# Shaping a nanobody against a Flavobacterium lipocalin

A phenylalanine on one strand of the target, a lipocalin family protein from Flavobacterium sp., meets side chains from every CDR of the starting nanobody and from its framework. All structures and changes in binding described here come from computer modelling, not from experiment.

Target: MKSNLKKLFLIVTVCTTIIACSGGDDSSIVPLNQSENQLVGSWESLTTPHPNGNNNPNTYYRSFFTFRSDRTGINGFNEVISPVDQFSESNNIKWKATNTTITVTYEDNTEETGNYELLDANRLRGTFANGVVLTYTRQ

Starting nanobody: EVQLVESGGGLVQTGDSLRLSCAASGSTSNFRSMAWFRQAPGKQRELVARVDKVEPEEYADFAKVRFTISRDTAKQTVYLQMSSLRPEDTAVYYCAVGWFGLLYWGQGTQVTVSS

The predicted pose of the binder on its target:
Amino acid sequence: MKSNLKKLFLIVTVCTTIIACSGGDDSSIVPLNQSENQLVGSWESLTTPHPNGNNNPNTYYRSFFTFRSDRTGINGFNEVISPVDQFSESNNIKWKATNTTITVTYEDNTEETGNYELLDANRLRGTFANGVVLTYTRQ
Amino acid sequence: EVQLVESGGGLVQTGDSLRLSCAASGSTSNFRSMAWFRQAPGKQRELVARVDKVEPEEYADFAKVRFTISRDTAKQTVYLQMSSLRPEDTAVYYCAVGWFGLLYWGQGTQVTVSS
Repeated sequence: MKSNLKKLFLIVTVCTTIIACSGGDDSSIVPLNQSENQLVGSWESLTTPHPNGNNNPNTYYRSFFTFRSDRTGINGFNEVISPVDQFSESNNIKWKATNTTITVTYEDNTEETGNYELLDANRLRGTFANGVVLTYTRQ
Repeated sequence: EVQLVESGGGLVQTGDSLRLSCAASGSTSNFRSMAWFRQAPGKQRELVARVDKVEPEEYADFAKVRFTISRDTAKQTVYLQMSSLRPEDTAVYYCAVGWFGLLYWGQGTQVTVSS
């Protein structure tokens, strides 16, 4: 777990320089649309029991996204069977969004798209495979 | 849309070997992490082993010597080779995959080791 936190911090720092590399004329950088500006930030969903049908009451599940204004970010999960973090994943991403979808590009250049709804400034609802619905809170 | 089909469980004797398989499929074939968990009666679900495209394999202490996880990326299938099985390995074994910031579970396959 600690290594994932360090990787997240370092990746955020490195990614901020990529967008600003155009020699003072940034015409190649696509500005964020209104929906994208509202998504910038860090988002977390914490659930007990596990949203995919796990009925173990000592289990909690964290899903997270960070969307940065330079179109970089992170996406991942933590599976915790209290008090032990059993299995975690954290990925560097690039992202874009429409009014209803978020598209994430991973380091291997694969893309995933999910449906979302901003419930208010601090709550984001995501719809995932197998009918899983999570509400994320801005951090 | 994400489907996980475990197979290979059954009733075996102490000292036997068993190979579990889990075929994963979905609207995308890009599963980043795949893992095996187990849940014995009256116990909490616990990680057995995980495999990732980038990070090293990870094993629980009880599995390090006797179990081997492997992956066929082309088939999106993860395997658990279990050897020198003991009665304490009796559990439901669950396949799990990471996709788009979520962890998805299979229905599980029963492994029962008699003395």

Residues are numbered sequentially along each chain, without an antibody numbering scheme. Each candidate carries one new substitution in the nanobody and is compared with the incumbent, the best design so far.

## 1. N30Q

What happens when this CDR1 amide is lengthened?

Result: The candidate ranks about level with the incumbent and is not kept. N30 touches and hydrogen-bonds to target T110, whereas glutamine finds no lasting partner. That contact appears dispensable here.

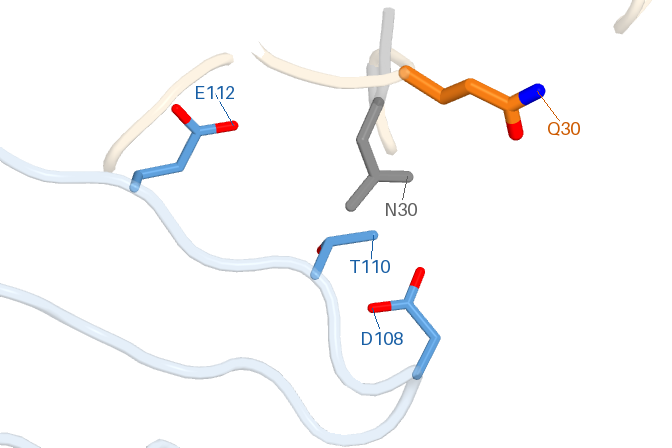
N30Q near target D108, T110 and E112, with the old side chain gray, the new one orange and target residues blue. Only one of the repeated predictions is pictured each time, with dashes for its possible hydrogen bonds; the text counts only contacts that most of the models share.

## 2. P56S

How does serine compare with proline in CDR2?

Result: P56S is predicted to boost binding and becomes the incumbent. Neither residue makes steady contact with the target, so the effect is probably indirect, perhaps through a freer backbone. Elsewhere, nanobody R32 trades its hydrogen bond to target N91 for contact with Y106 and a salt bridge to D108.

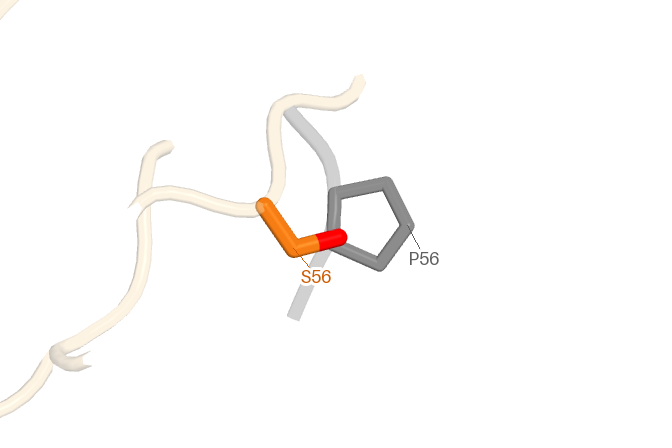
P56S, with no target residue close enough to be drawn.

## 3. G98S

What does a small polar side chain do at this CDR3 glycine?

Result: Predicted binding holds steady, and the incumbent stays. Glycine only grazes target F77 and E89, while serine rests against F77 and hydrogen-bonds to E89. Nanobody R32 loses its contact with E89, which may offset the gain.

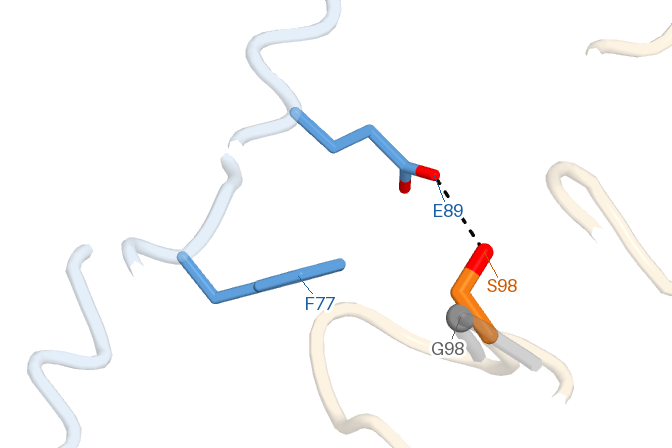
G98S beside target F77 and E89.

## 4. S33T

How does an added methyl group sit in CDR1?

Result: The prediction is essentially unchanged, so serine remains. Both residues touch target F87 and bond through their backbone to E89. Threonine lacks serine's side-chain hydrogen bond to E89, at no evident net cost.

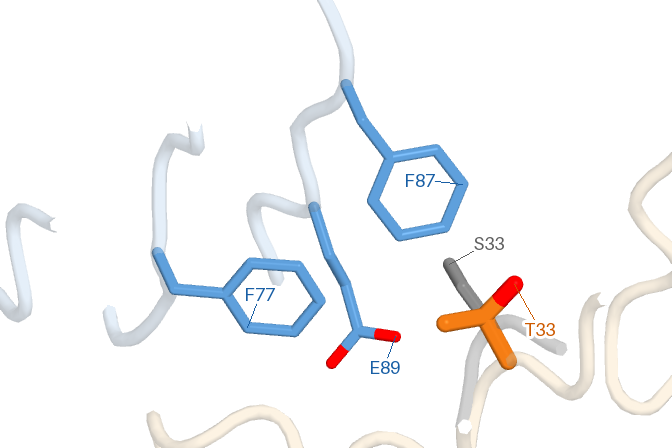
S33T with target F77, F87 and E89.

## 5. K53R

Does the type of positive charge matter at this CDR2 position?

Result: K53R ties in the prediction and is set aside. Lysine and arginine each form a salt bridge with target D108, suggesting that either charge serves.

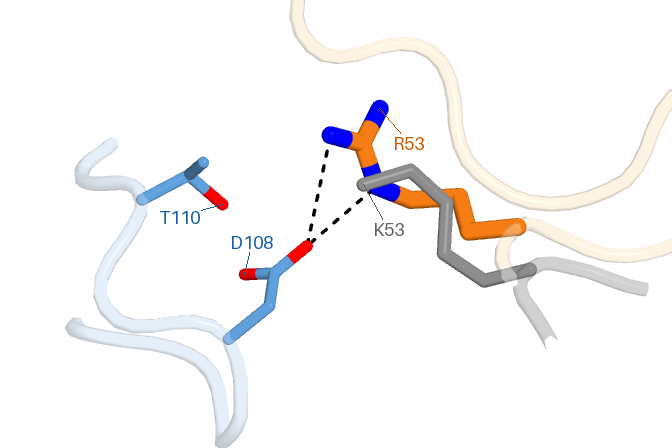
K53R near target D108 and T110.

## 6. W99K

What follows when lysine replaces this CDR3 tryptophan?

Result: The candidate is a better predicted binder, making P56S/W99K the incumbent. Tryptophan lies against target E112 and A129 and hydrogen-bonds to E112. Lysine gives up A129 but still lies along E112 and now forms a salt bridge with it. An opposite charge probably suits this acidic spot better than a large ring. Nanobody R32 also regains its bond to target N91.

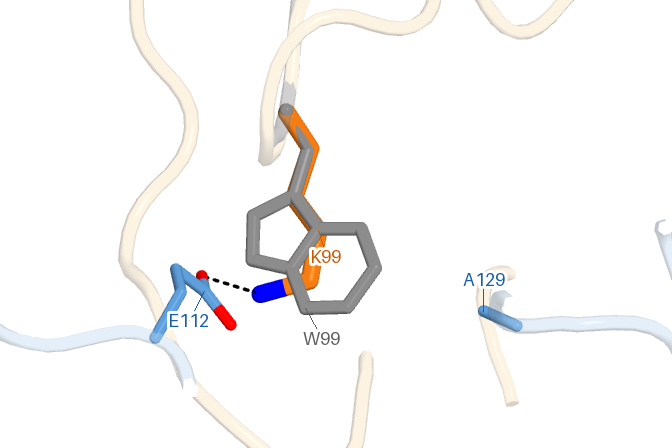
W99K with target E112 and A129.

## 7. T28N

How does an amide compare with a hydroxyl at this CDR1 position?

Result: The two rank about equally, and threonine stays. Each hydrogen-bonds to target E112, so either small donor seems adequate.

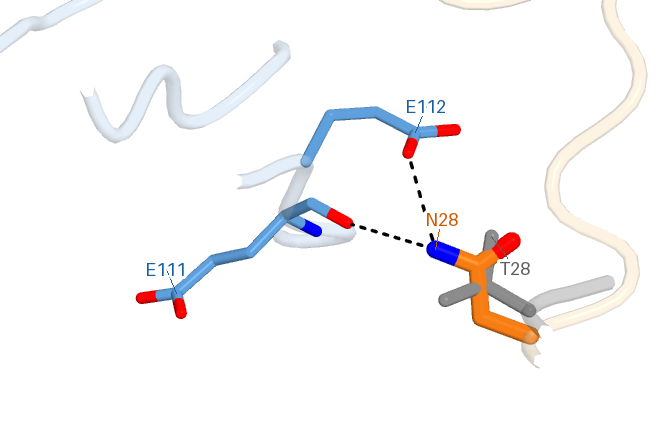
T28N near target E111 and E112.

## 8. L103Y

What does an aromatic ring do in place of this CDR3 leucine?

Result: L103Y comes out behind in the prediction and is dropped. Leucine nestles among target Y61, F77, E79 and F87, with a backbone bond to Y61. Tyrosine keeps the aromatic neighbors and hydrogen-bonds to E79, but its backbone bonds to target H50 and N52 instead. Nanobody T28 and N30 also lose hydrogen bonds, suggesting that fitting the ring disturbs the wider interface.

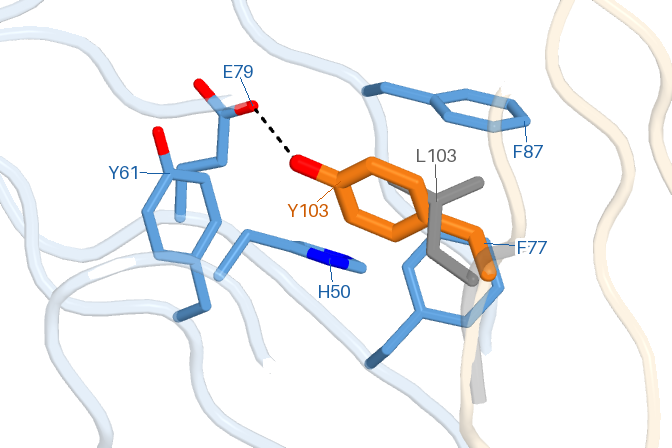
L103Y among target H50, Y61, F77, E79 and F87.

## 9. G101Y

What happens when this CDR3 glycine becomes tyrosine?

Result: The substitution is predicted to destabilize the complex severely, so glycine stays. Its backbone hydrogen-bonds to target S63 and N75. Tyrosine keeps the S63 bond and reaches F128, but loses N75. The nanobody shifts, and its N-terminus loses contact with target A129 and N130. There is probably too little room for the ring.

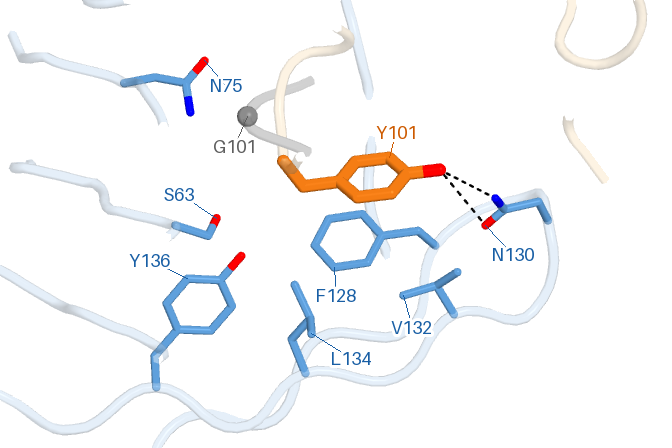
G101Y with target S63, N75, F128 and nearby residues.

## 10. R32K

How does lysine compare with arginine in CDR1?

Result: R32K ranks far worse and is rejected. Arginine hydrogen-bonds to target N91 and T110, lies against Y106 and forms a salt bridge with D108. Lysine loses all of these, settling by target E89 and bonding to the S90 backbone. Charge alone seems unable to replace arginine's broad, flat guanidinium group, which can bond in several directions.

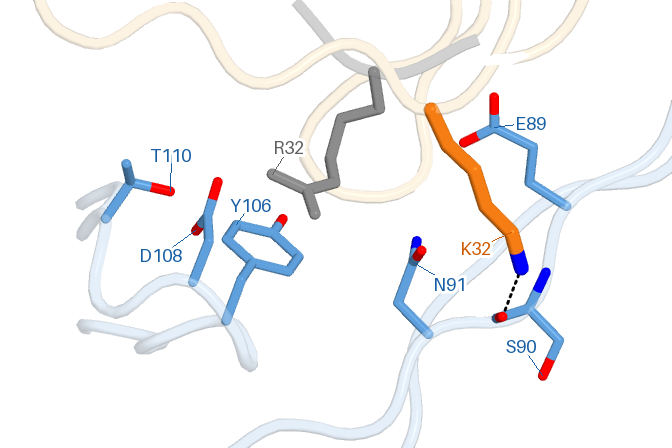
R32K with target E89, S90, N91, Y106, D108 and T110.

## 11. R32L

And what does a nonpolar side chain do there?

Result: This candidate is a much poorer predicted binder, and arginine remains. Leucine touches target E89 and Y106 but cannot make the hydrogen bonds or salt bridge. Together with the lysine result, this points to arginine's polar network as the important feature.

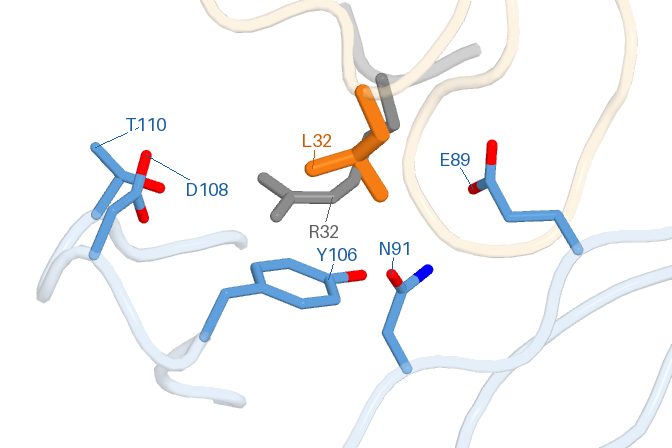
R32L with target E89, N91, Y106, D108 and T110.

## 12. G101L

How does leucine fare at the glycine beside target S63?

Result: G101L is predicted to diminish binding and is not kept. Leucine touches target F65, N75 and F128, and its backbone bonds to Y61 and S63 rather than S63 and N75. Neighboring nanobody F100 loses contact with F65, so the added side chain may crowd an existing fit.

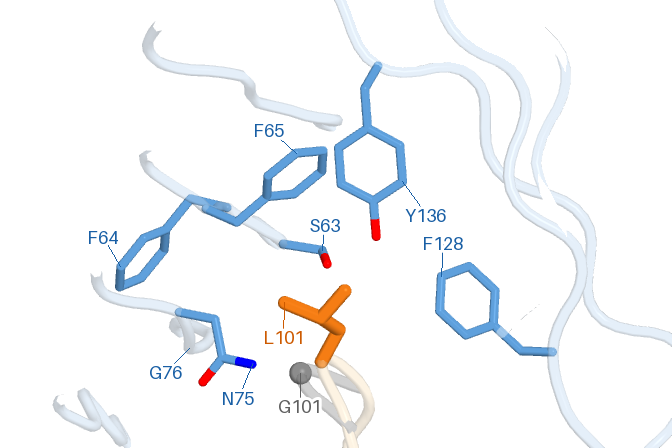
G101L with target S63, F65, N75, F128 and nearby residues.

## 13. L102I

Does side-chain branching matter at this CDR3 position?

Result: The prediction barely moves, and leucine stays. Isoleucine keeps contact with target F128 and L134 but not V132. This hydrophobic patch appears to accept either shape.

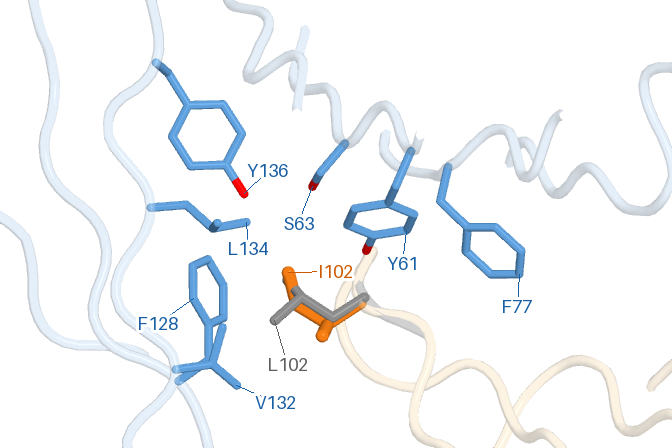
L102I with target F128, V132, L134 and nearby residues.

## 14. G101D

What does an acidic side chain do at position 101?

Result: G101D falls far behind in the prediction and is discarded. The model cannot place the nanobody reliably, so no new contacts can be described. Where glycine bonds to target S63 and N75, aspartate plausibly adds the cost of burying a charge to that of crowding.

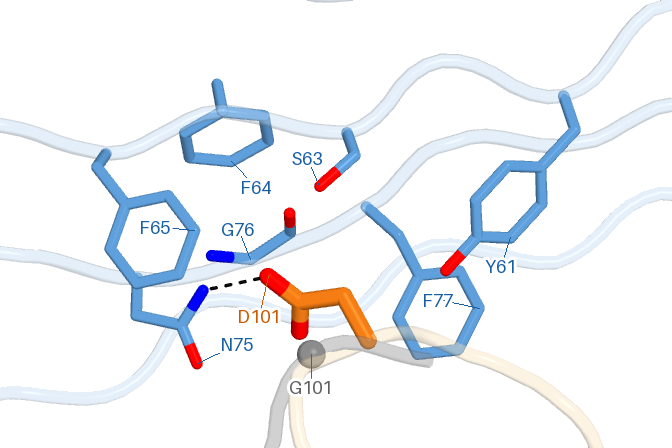
G101D with target Y61, S63, F65, N75, F77 and nearby residues.

## 15. S33T

How does this substitution behave with W99K present?

Result: It now ranks worse, so serine is retained. Threonine preserves the contact with target F87 and both the backbone and side-chain bonds to E89, leaving no local explanation. Nanobody R32 loses its bond to target N91, which may contribute. A substitution that is neutral in one design need not be neutral in another.

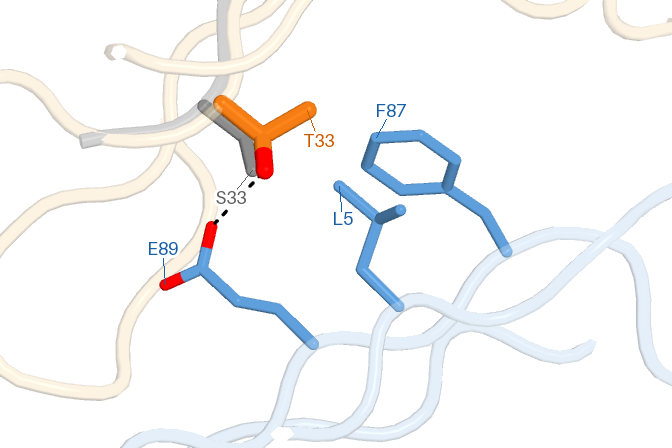
S33T with target L5, F87 and E89.

## 16. F100L

What changes when leucine replaces this CDR3 ring?

Result: Predicted binding weakens, and the incumbent stands. Phenylalanine spans target F65, V104, E112, T113, G114 and F128. Leucine no longer reaches T113 or G114, and probably fills this largely hydrophobic pocket less completely.

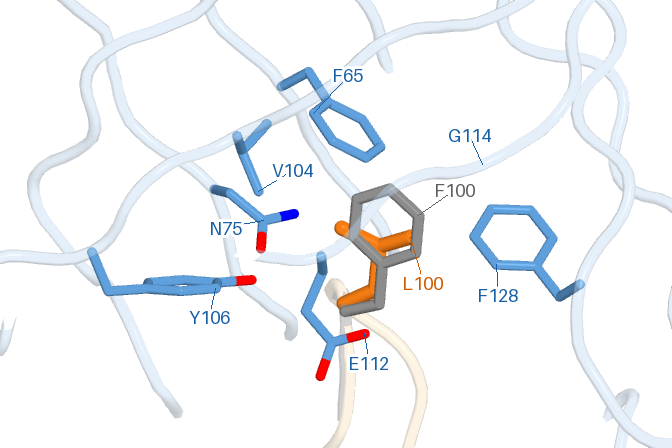
F100L with target F65, V104, E112, G114, F128 and nearby residues.

## 17. A35S

What does adding a hydroxyl to this CDR1 alanine do?

Result: A35S is a poorer predicted binder and is not adopted. Both residues touch target F87, but serine gains no hydrogen bond to the target, and a nonpolar methyl probably suits the ring better. Nanobody N30 also loses its contact with target Y106 and its bond to T110.

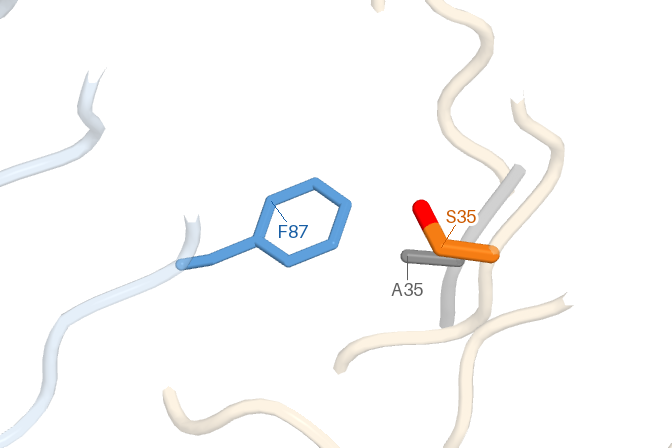
A35S beside target F87.

## The overall best design

P56S/W99K ranks far better than the starting nanobody, and its interface is predicted with confidence.

Final nanobody: EVQLVESGGGLVQTGDSLRLSCAASGSTSNFRSMAWFRQAPGKQRELVARVDKVESEEYADFAKVRFTISRDTAKQTVYLQMSSLRPEDTAVYYCAVGKFGLLYWGQGTQVTVSS

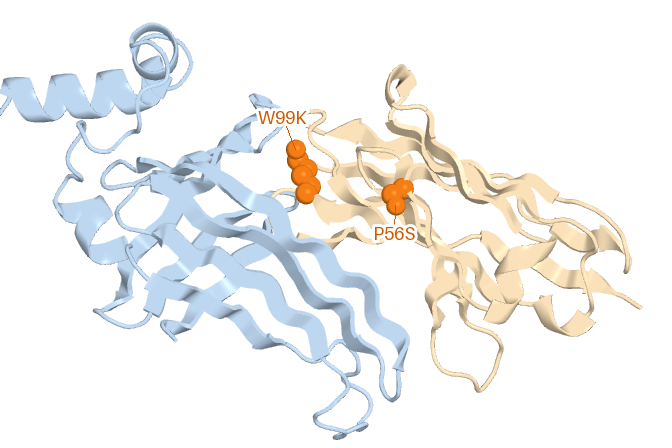
The whole final complex, with the target pale blue, the nanobody pale orange and the substituted side chains as orange spheres.

## What does this target want from a binder?

The predictions favor a closely fitted CDR3. That means a ring at nanobody position 100 for the pocket by target F65 and F128, glycine at 101 against S63 and N75, leucine or isoleucine at 102, and leucine at 103 among Y61, F77 and F87. Around target F87, they also favor small CDR1 residues, serine at 33 and alanine at 35.

The target's acidic residues favor positive partners: lysine at 99 for E112, lysine or arginine at 53 for D108, and specifically arginine at 32, which links D108, N91, T110 and Y106. Serine is preferred to proline at 56, apparently indirectly, while the conservative changes at 28, 30 and 98 make little difference.

Above all, the predictions argue against a side chain at 101 or replacing R32. They also disfavor a smaller residue at 100, a bulkier one at 103 and a hydroxyl at 35, even when new contacts appear.